Student: A phenylalanine on a loop of the target, a phage-related protein from Xylella fastidiosa, lies against two helices of an 80-residue minibinder.

The target sequence is: MKSENDNADYSIILSQLRIARLFGHNLLVLKDNSGKLISEIDGLATSKNGETKPVGYLPSDRLKAFEFKSALLYKSSQAQIALINANKEICLNKWNVALNAITLINTKNLPYPIFGLGKNSNSVTSTLIRCMDLHEPQIPSGGIAPFSGEILLSEAEIEKLQSALISR

The starting binder is: GFTPEELEAIAEMARFSMHLALEYLEKSPDKEEAIEILEEMKKRLEKQVIKFAPISPEVAEVFKELAEQAEEQIEKLKSR

Modelled complex:
Amino acid sequence: MKSENDNADYSIILSQLRIARLFGHNLLVLKDNSGKLISEIDGLATSKNGETKPVGYLPSDRLKAFEFKSALLYKSSQAQIALINANKEICLNKWNVALNAITLINTKNLPYPIFGLGKNSNSVTSTLIRCMDLHEPQIPSGGIAPFSGEILLSEAEIEKLQSALISR
Amino acid sequence: GFTPEELEAIAEMARFSMHLALEYLEKSPDKEEAIEILEEMKKRLEKQVIKFAPISPEVAEVFKELAEQAEEQIEKLKSR
Repeated sequence: MKSENDNADYSIILSQLRIARLFGHNLLVLKDNSGKLISEIDGLATSKNGETKPVGYLPSDRLKAFEFKSALLYKSSQAQIALINANKEICLNKWNVALNAITLINTKNLPYPIFGLGKNSNSVTSTLIRCMDLHEPQIPSGGIAPFSGEILLSEAEIEKLQSALISR
Repeated sequence: GFTPEELEAIAEMARFSMHLALEYLEKSPDKEEAIEILEEMKKRLEKQVIKFAPISPEVAEVFKELAEQAEEQIEKLKSR
């Protein structure tokens, strides 16, 4: 579906993987002007040995965020919505802010909220959207993604990341 | 505030997470470590019972059931 901005080269997309009937995992992808996936970002449970898992279930598990240069969990059949369609420079600048936010989140070494209770991978995604200075919409035909909308970074941290975006 | 759908999702996540944890711990070669992990899990589940009791008695009951499962597994491991 084309936007009125025919100069839009790239898009950043919010997409939802269903983990179970009532529980979804929100993730972000960057696509180029032909719709090709360039990058995917997920918040993931991470074992003490560094192994990523779709859901954390041990007290030792941590909540981290990762970028992948190919589809890890994304499928085009998922419920999804573009957060922004814009030229390459604008989308890459926003994506770079998200990558900087990933570094900051991972430094905190946050415990994973086992039993699904607390800020989780959906909170990672919401935090990154906020850091990119984008609106987080309801995903058409999407289901429940518990703790989406929760934010993992302080206002000061977000403002610092956003000031780098604005200066460009 | 949680919607009814969100509360159901929380319960489903809790059951799913517990299933994965029990599968992992059954395969653990270190029985003493598995018991320590189960004790920590039980403590966290019991906190959730308290937290959810005023929010959703139904979800609190799910956490109570899961805490009982952790205790049953601890007893099973201690008796082997």

How should I read the steps?

Tutor: That residue is the target's Phe115. All structures and outcomes here are computed predictions, unconfirmed by experiment. Each step makes replacements in the binder and is compared with the incumbent, the best design so far.

Student: The first step is F16Y/Q48E. Phe16 on helix 1 touches the target's Ile19 and Val55, and Gln48 on helix 2 touches its Leu117. What happens?

Tutor: The pair is predicted to be advantageous and is kept. Tyr16 adds the target's Phe23, while Glu48 stays against Leu117. The extra aromatic contact may help, though either replacement could be responsible.

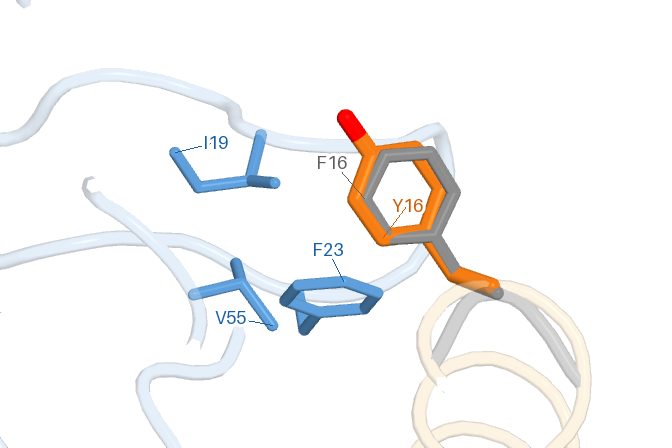
F16Y with target Ile19, Phe23 and Val55, showing the old side chain in gray, the new in orange and the target's residues in blue. Throughout, dashed lines are the polar contacts of just the one model drawn; the description keeps to bonds found in a majority of the models.

Student: What about E40D/L45M? On helix 2, Glu40 rests on the target's Pro59 and Leu45 on its Phe115.

Tutor: This is computed to be unfavorable, so the incumbent stays. Met45 still meets Phe115, but Asp40 only grazes Pro59, perhaps because it is one carbon shorter.

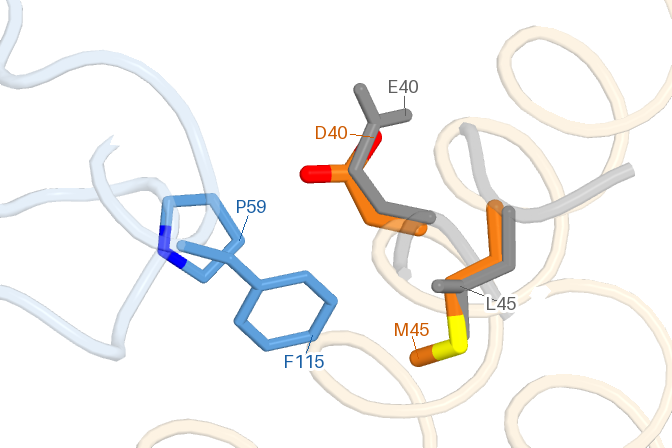
E40D/L45M with target Pro59 and Phe115.

Student: And F2Y/M18S/S79A? Met18 on helix 1 touches the target's Phe115, while Phe2 in a loop and Ser79 on helix 3 have no lasting contact.

Tutor: A predicted gain makes this the incumbent. Ser18 keeps Phe115, and Ala79 remains off the interface. The binder's Tyr2, Ile10 and Met13 now meet the target's Phe147, and Glu6 reaches its Ile144. Covering that hydrophobic loop plausibly outweighs contacts lost elsewhere.

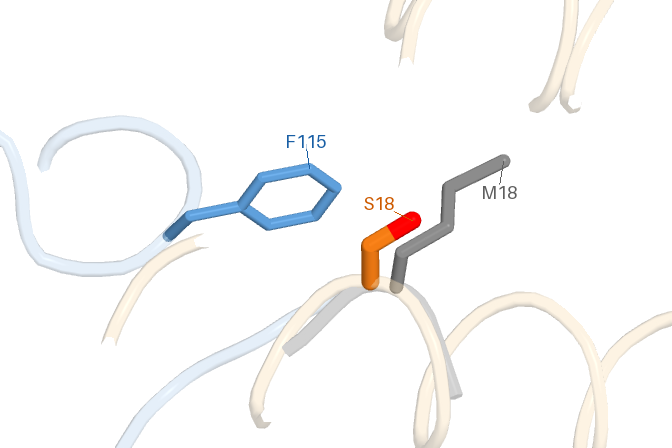
M18S beside target Phe115.

Student: Next is E6N/E12P/E33D. Glu6 touches the target's Ile144, and Glu33 forms a salt bridge with its Lys48. Glu12, on helix 1, hydrogen-bonds to the target backbone at Arg21, Leu22 and Phe23.

Tutor: The predicted loss is large, and the set is dropped. Asn6 bonds to the backbone of the target's Phe147, but Asp33 loses the salt bridge and Pro12 merely touches Phe23. Proline cannot supply glutamate's hydrogen bonds and probably strains the helix too.

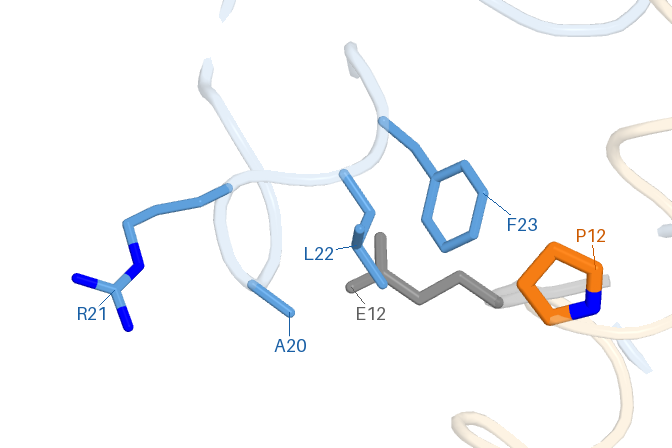
E12P with target Ala20, Arg21, Leu22 and Phe23.

Student: How does E12I/S17W/E48W fare? Glu12 holds that backbone, Ser17 on helix 1 meets the target's Phe115, and Glu48 meets its Leu117.

Tutor: It is predicted to be severely damaging and is discarded. No reliable binding arrangement emerges, so contacts cannot explain it. Lost hydrogen bonds and crowding by tryptophan are both possible.

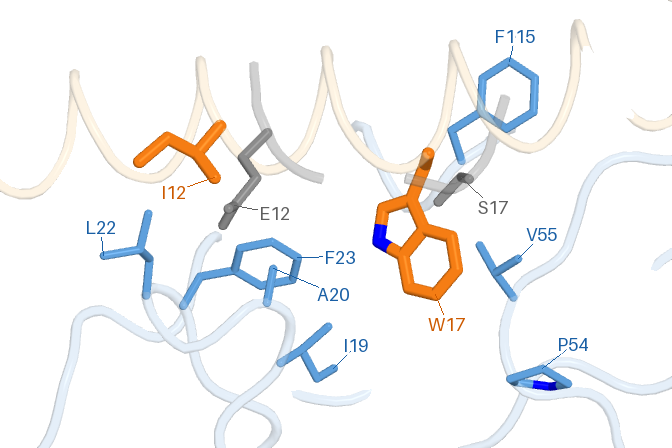
E12I/S17W with target residues including Leu22, Phe23, Val55 and Phe115.

Student: Consider S18A/R44G/L66Y. Ser18 and helix 3's Leu66 touch the target's Phe115, while Arg44 on helix 2 lies against its Pro59 and Ile114.

Tutor: This is expected to be a weaker binder, and the incumbent stands. Ala18 keeps Phe115, Tyr66 leaves it, and Gly44 only brushes Ile114. The salt bridge also disappears. Glycine removes a long packing surface and may loosen the helix.

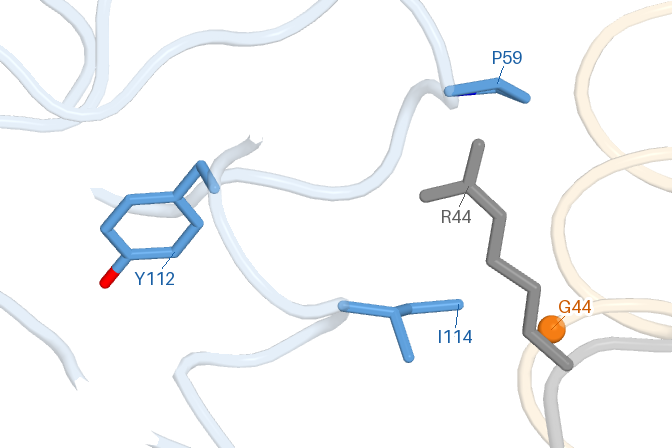
R44G with target Pro59, Tyr112 and Ile114.

Student: What of A9M/E12D/Y24S, all on helix 1? Ala9 touches the target's Leu22 and Ile144, Glu12 bonds to its backbone, and Tyr24 covers its Tyr57 and Leu58.

Tutor: The set is predicted to destabilize the complex greatly and is rejected. Met9 trades Leu22 for the target's Pro146, and Ser24 loses contact. Asp12 keeps the charge but loses the hydrogen bonds, suggesting that reach matters.

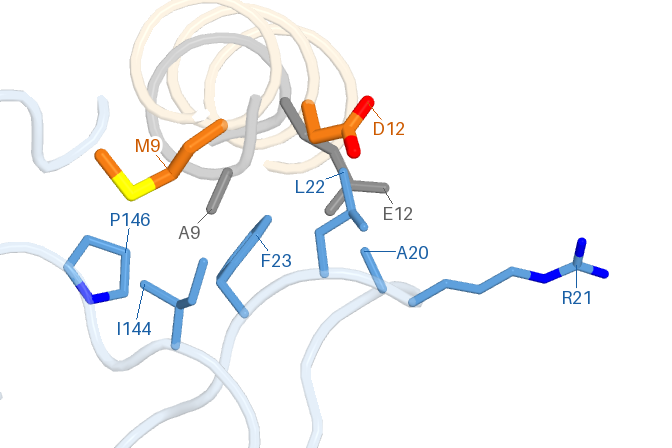
A9M/E12D with target Ala20 through Phe23, Ile144 and Pro146.

Student: And I10M/Y16F? Ile10 on helix 1 sits against the target's Phe147, and Tyr16 against its Ile19 and Phe23.

Tutor: That is a predicted loss, so neither is kept. Phe16 retains both partners and adds the target's Val55, whereas Met10 only skims its Leu117 and Phe147. Looser packing at position 10 may be the cost, though the missing hydroxyl could also matter.

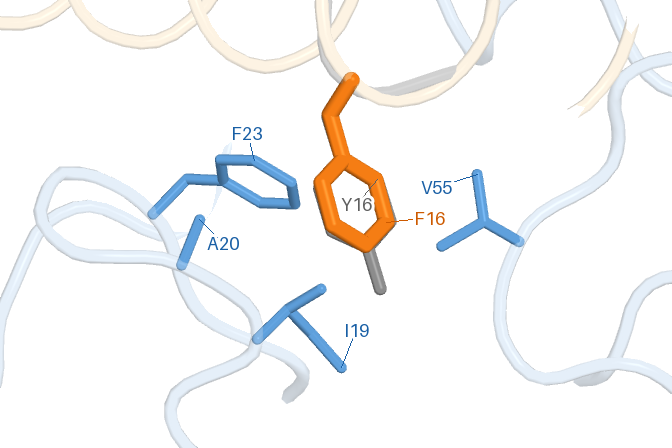
Y16F with target Ile19, Ala20, Phe23 and Val55.

Student: Then comes E8K/E12D. Glu8 touches the target's Leu22, one helical turn from Glu12 and its backbone bonds.

Tutor: The pair is computed to be strongly unfavorable and is set aside. Lys8 makes no lasting contact, and Asp12 touches only Leu22. Again aspartate seems too short for the hydrogen bonds, although the charge reversal at position 8 may contribute.

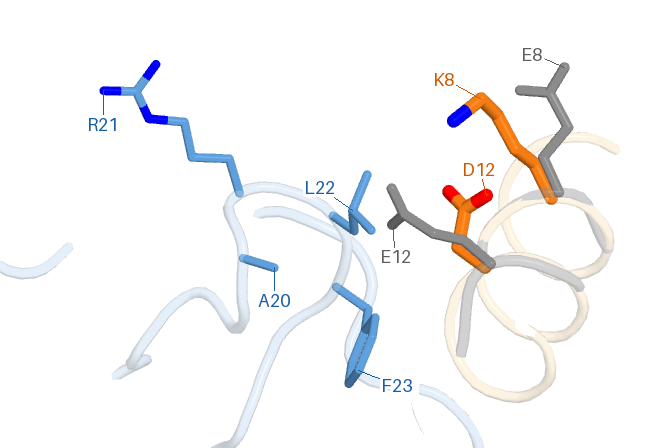
E8K/E12D with target Ala20, Arg21, Leu22 and Phe23.

Student: What does I37T/F52W do on helix 2? Ile37 touches the target's Pro59, and Phe52 has no consistent partner.

Tutor: It is predicted to stabilize the complex and becomes the incumbent. Thr37 keeps Pro59, whose backbone gains a hydrogen bond from the binder's Arg44. Trp52 reaches the target's Phe147, plausibly because its larger ring system spans a gap.

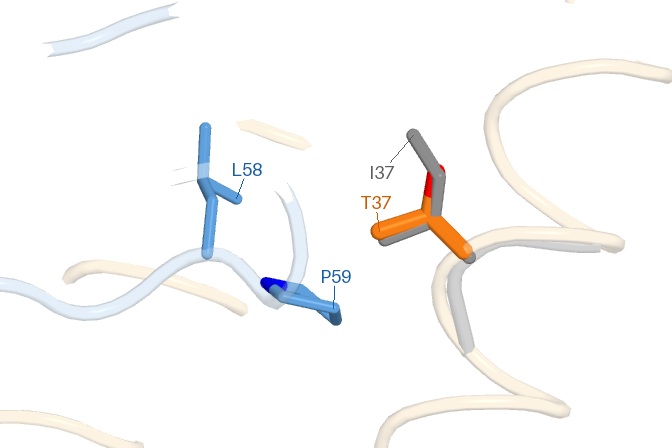
I37T with target Leu58 and Pro59.

Student: How about I10F/M13V/R44W? Ile10 touches the target's Phe147, and Arg44 its Pro59 and Ile114. Met13 on helix 1 sits among its Phe23, Gly116, Pro146 and Phe147.

Tutor: A much weaker binder is expected, so the incumbent holds. Phe10 gains contacts, but Val13 meets only the target's Phe23 and Leu117, and Trp44 loses the bond to Pro59. Short, branched valine probably underfills the space methionine occupies.

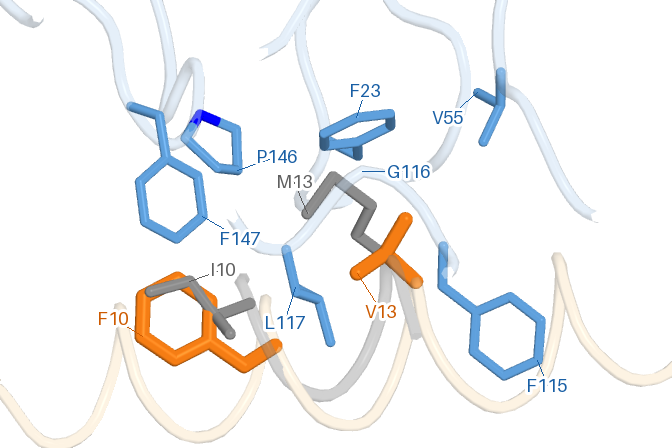
I10F/M13V with target residues including Phe23, Leu117, Pro146 and Phe147.

Student: And M13Q/Y24E/R44Q? Met13 and Arg44 have those same partners, and Tyr24 lies on the target's Tyr57 and Leu58.

Tutor: This is predicted to be tolerated, with essentially no change, and the incumbent remains. Gln13 keeps Phe23 and Pro146 and bonds to the target backbone at Phe115 and Gly116. Glu24 hydrogen-bonds to Tyr57, and Gln44 retains Ile114. New polar bonds may offset lost packing.

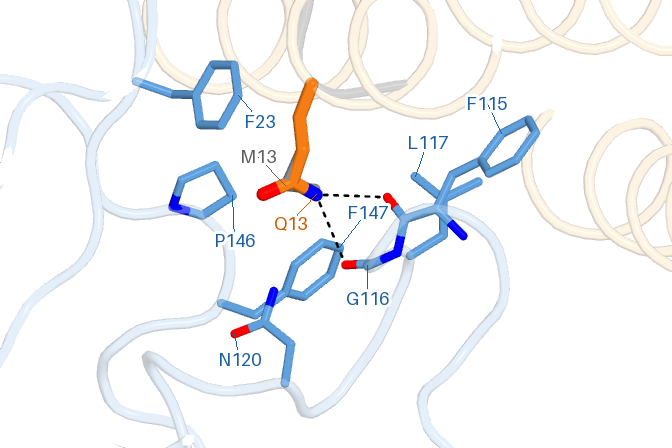
M13Q with target residues including Phe23, Phe115, Gly116 and Pro146.

Student: What follows from S17L/L66P? Both old residues touch the target's Phe115.

Tutor: The pair is predicted to be highly damaging and is dropped. Leu17 adds the target's Val55, but Pro66 loses contact, and the binder's Leu20 and Tyr24 leave the target's Tyr57. Leucine may wedge the surfaces apart, while proline may disrupt helix 3.

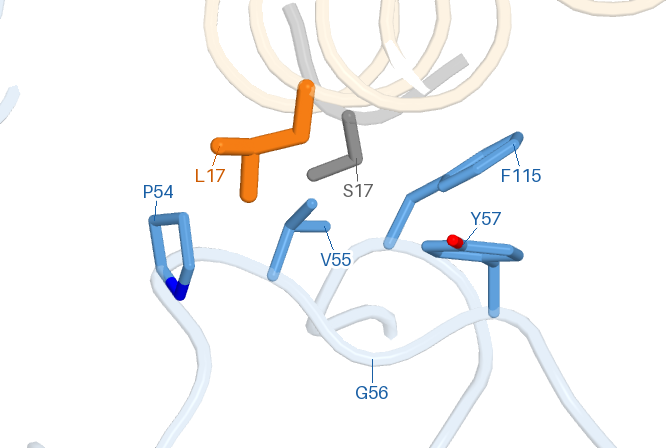
S17L with target Pro54 through Tyr57 and Phe115.

Student: And S17A/M41I? Ser17 touches the target's Phe115, and Met41 on helix 2 touches both its Pro59 and Phe115.

Tutor: These are computed to be favorable and carry forward. Both keep their partners, while the binder's Ala21 gains Phe115 and Tyr16 regains the target's Val55. Small, helix-favoring alanine and less flexible isoleucine may allow a closer fit.

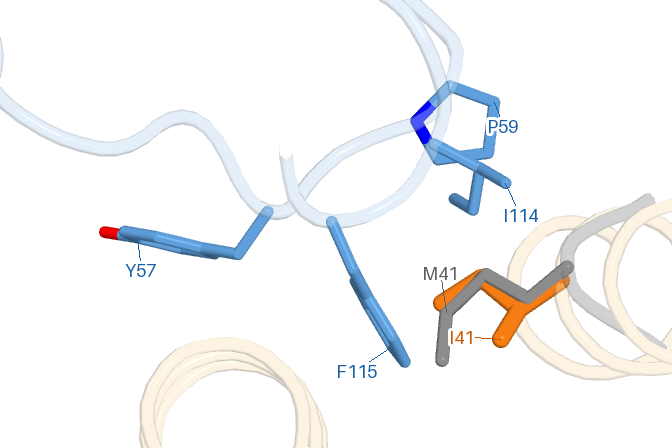
M41I with target Tyr57, Pro59, Ile114 and Phe115.

Student: What about A9Q/E12H/L45Q? Ala9 touches the target's Leu22 and Ile144, Glu12 bonds to its backbone, and Leu45 meets its Phe115.

Tutor: A large predicted loss leaves the incumbent in place. The binder's placement is too uncertain for contacts to be read. Losing the carboxylate and making two nonpolar contacts polar are plausible causes.

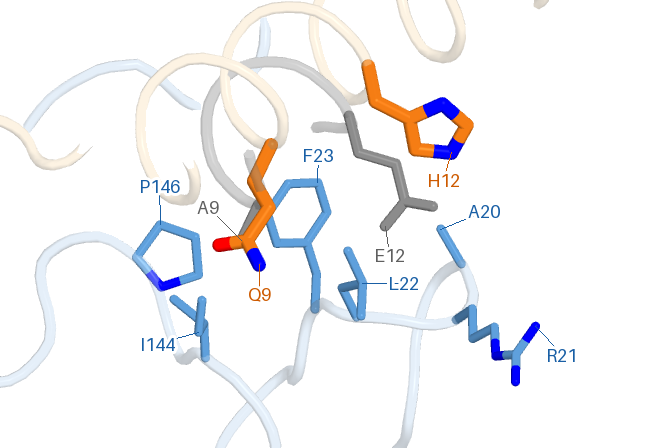
A9Q/E12H with target Ala20 through Phe23, Ile144 and Pro146.

Student: Which design is best overall?

Tutor: The incumbent carrying F2Y/F16Y/S17A/M18S/I37T/M41I/Q48E/F52W/S79A, which is expected to be a far stronger binder than the start.

Its sequence is: GYTPEELEAIAEMARYASHLALEYLEKSPDKEEAIETLEEIKKRLEKEVIKWAPISPEVAEVFKELAEQAEEQIEKLKAR

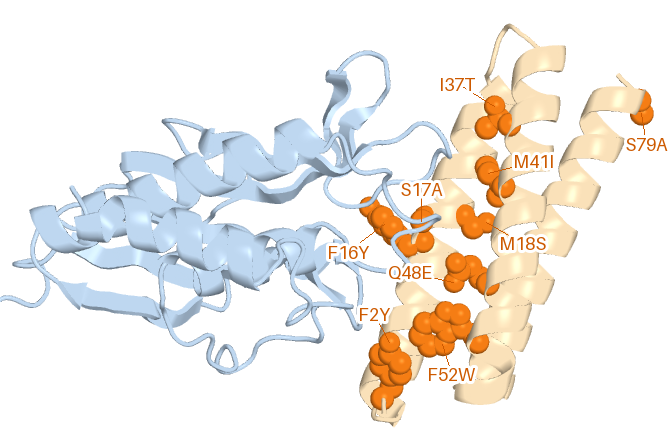
The whole final complex, with the target pale blue, the binder pale orange and side chains that differ from the start as orange spheres.

Student: So what does this target want from a binder?

Tutor: The predictions most consistently favor glutamate at binder position 12, long enough to hydrogen-bond to the target backbone from Arg21 to Phe23. Every step replacing it, even with aspartate, is a large predicted loss, though other replacements always accompany it.

They also favor surrounding the target's Phe115 with small side chains at binder positions 17, 18 and 21 and aliphatic ones at 41, 45 and 66. The target's Phe147 suits the binder's Ile10 and Trp52, along with a long, unbranched residue at 13, either methionine or perhaps glutamine. The binder's Tyr16 covers the target's Ile19 and Phe23, while Tyr24 and Arg44 add packing but appear more negotiable.

Since the replacements come in groups, the cautions are inferences: avoid proline or glycine within the helices, bulk at position 17, and shortening a side chain until it no longer reaches its partner.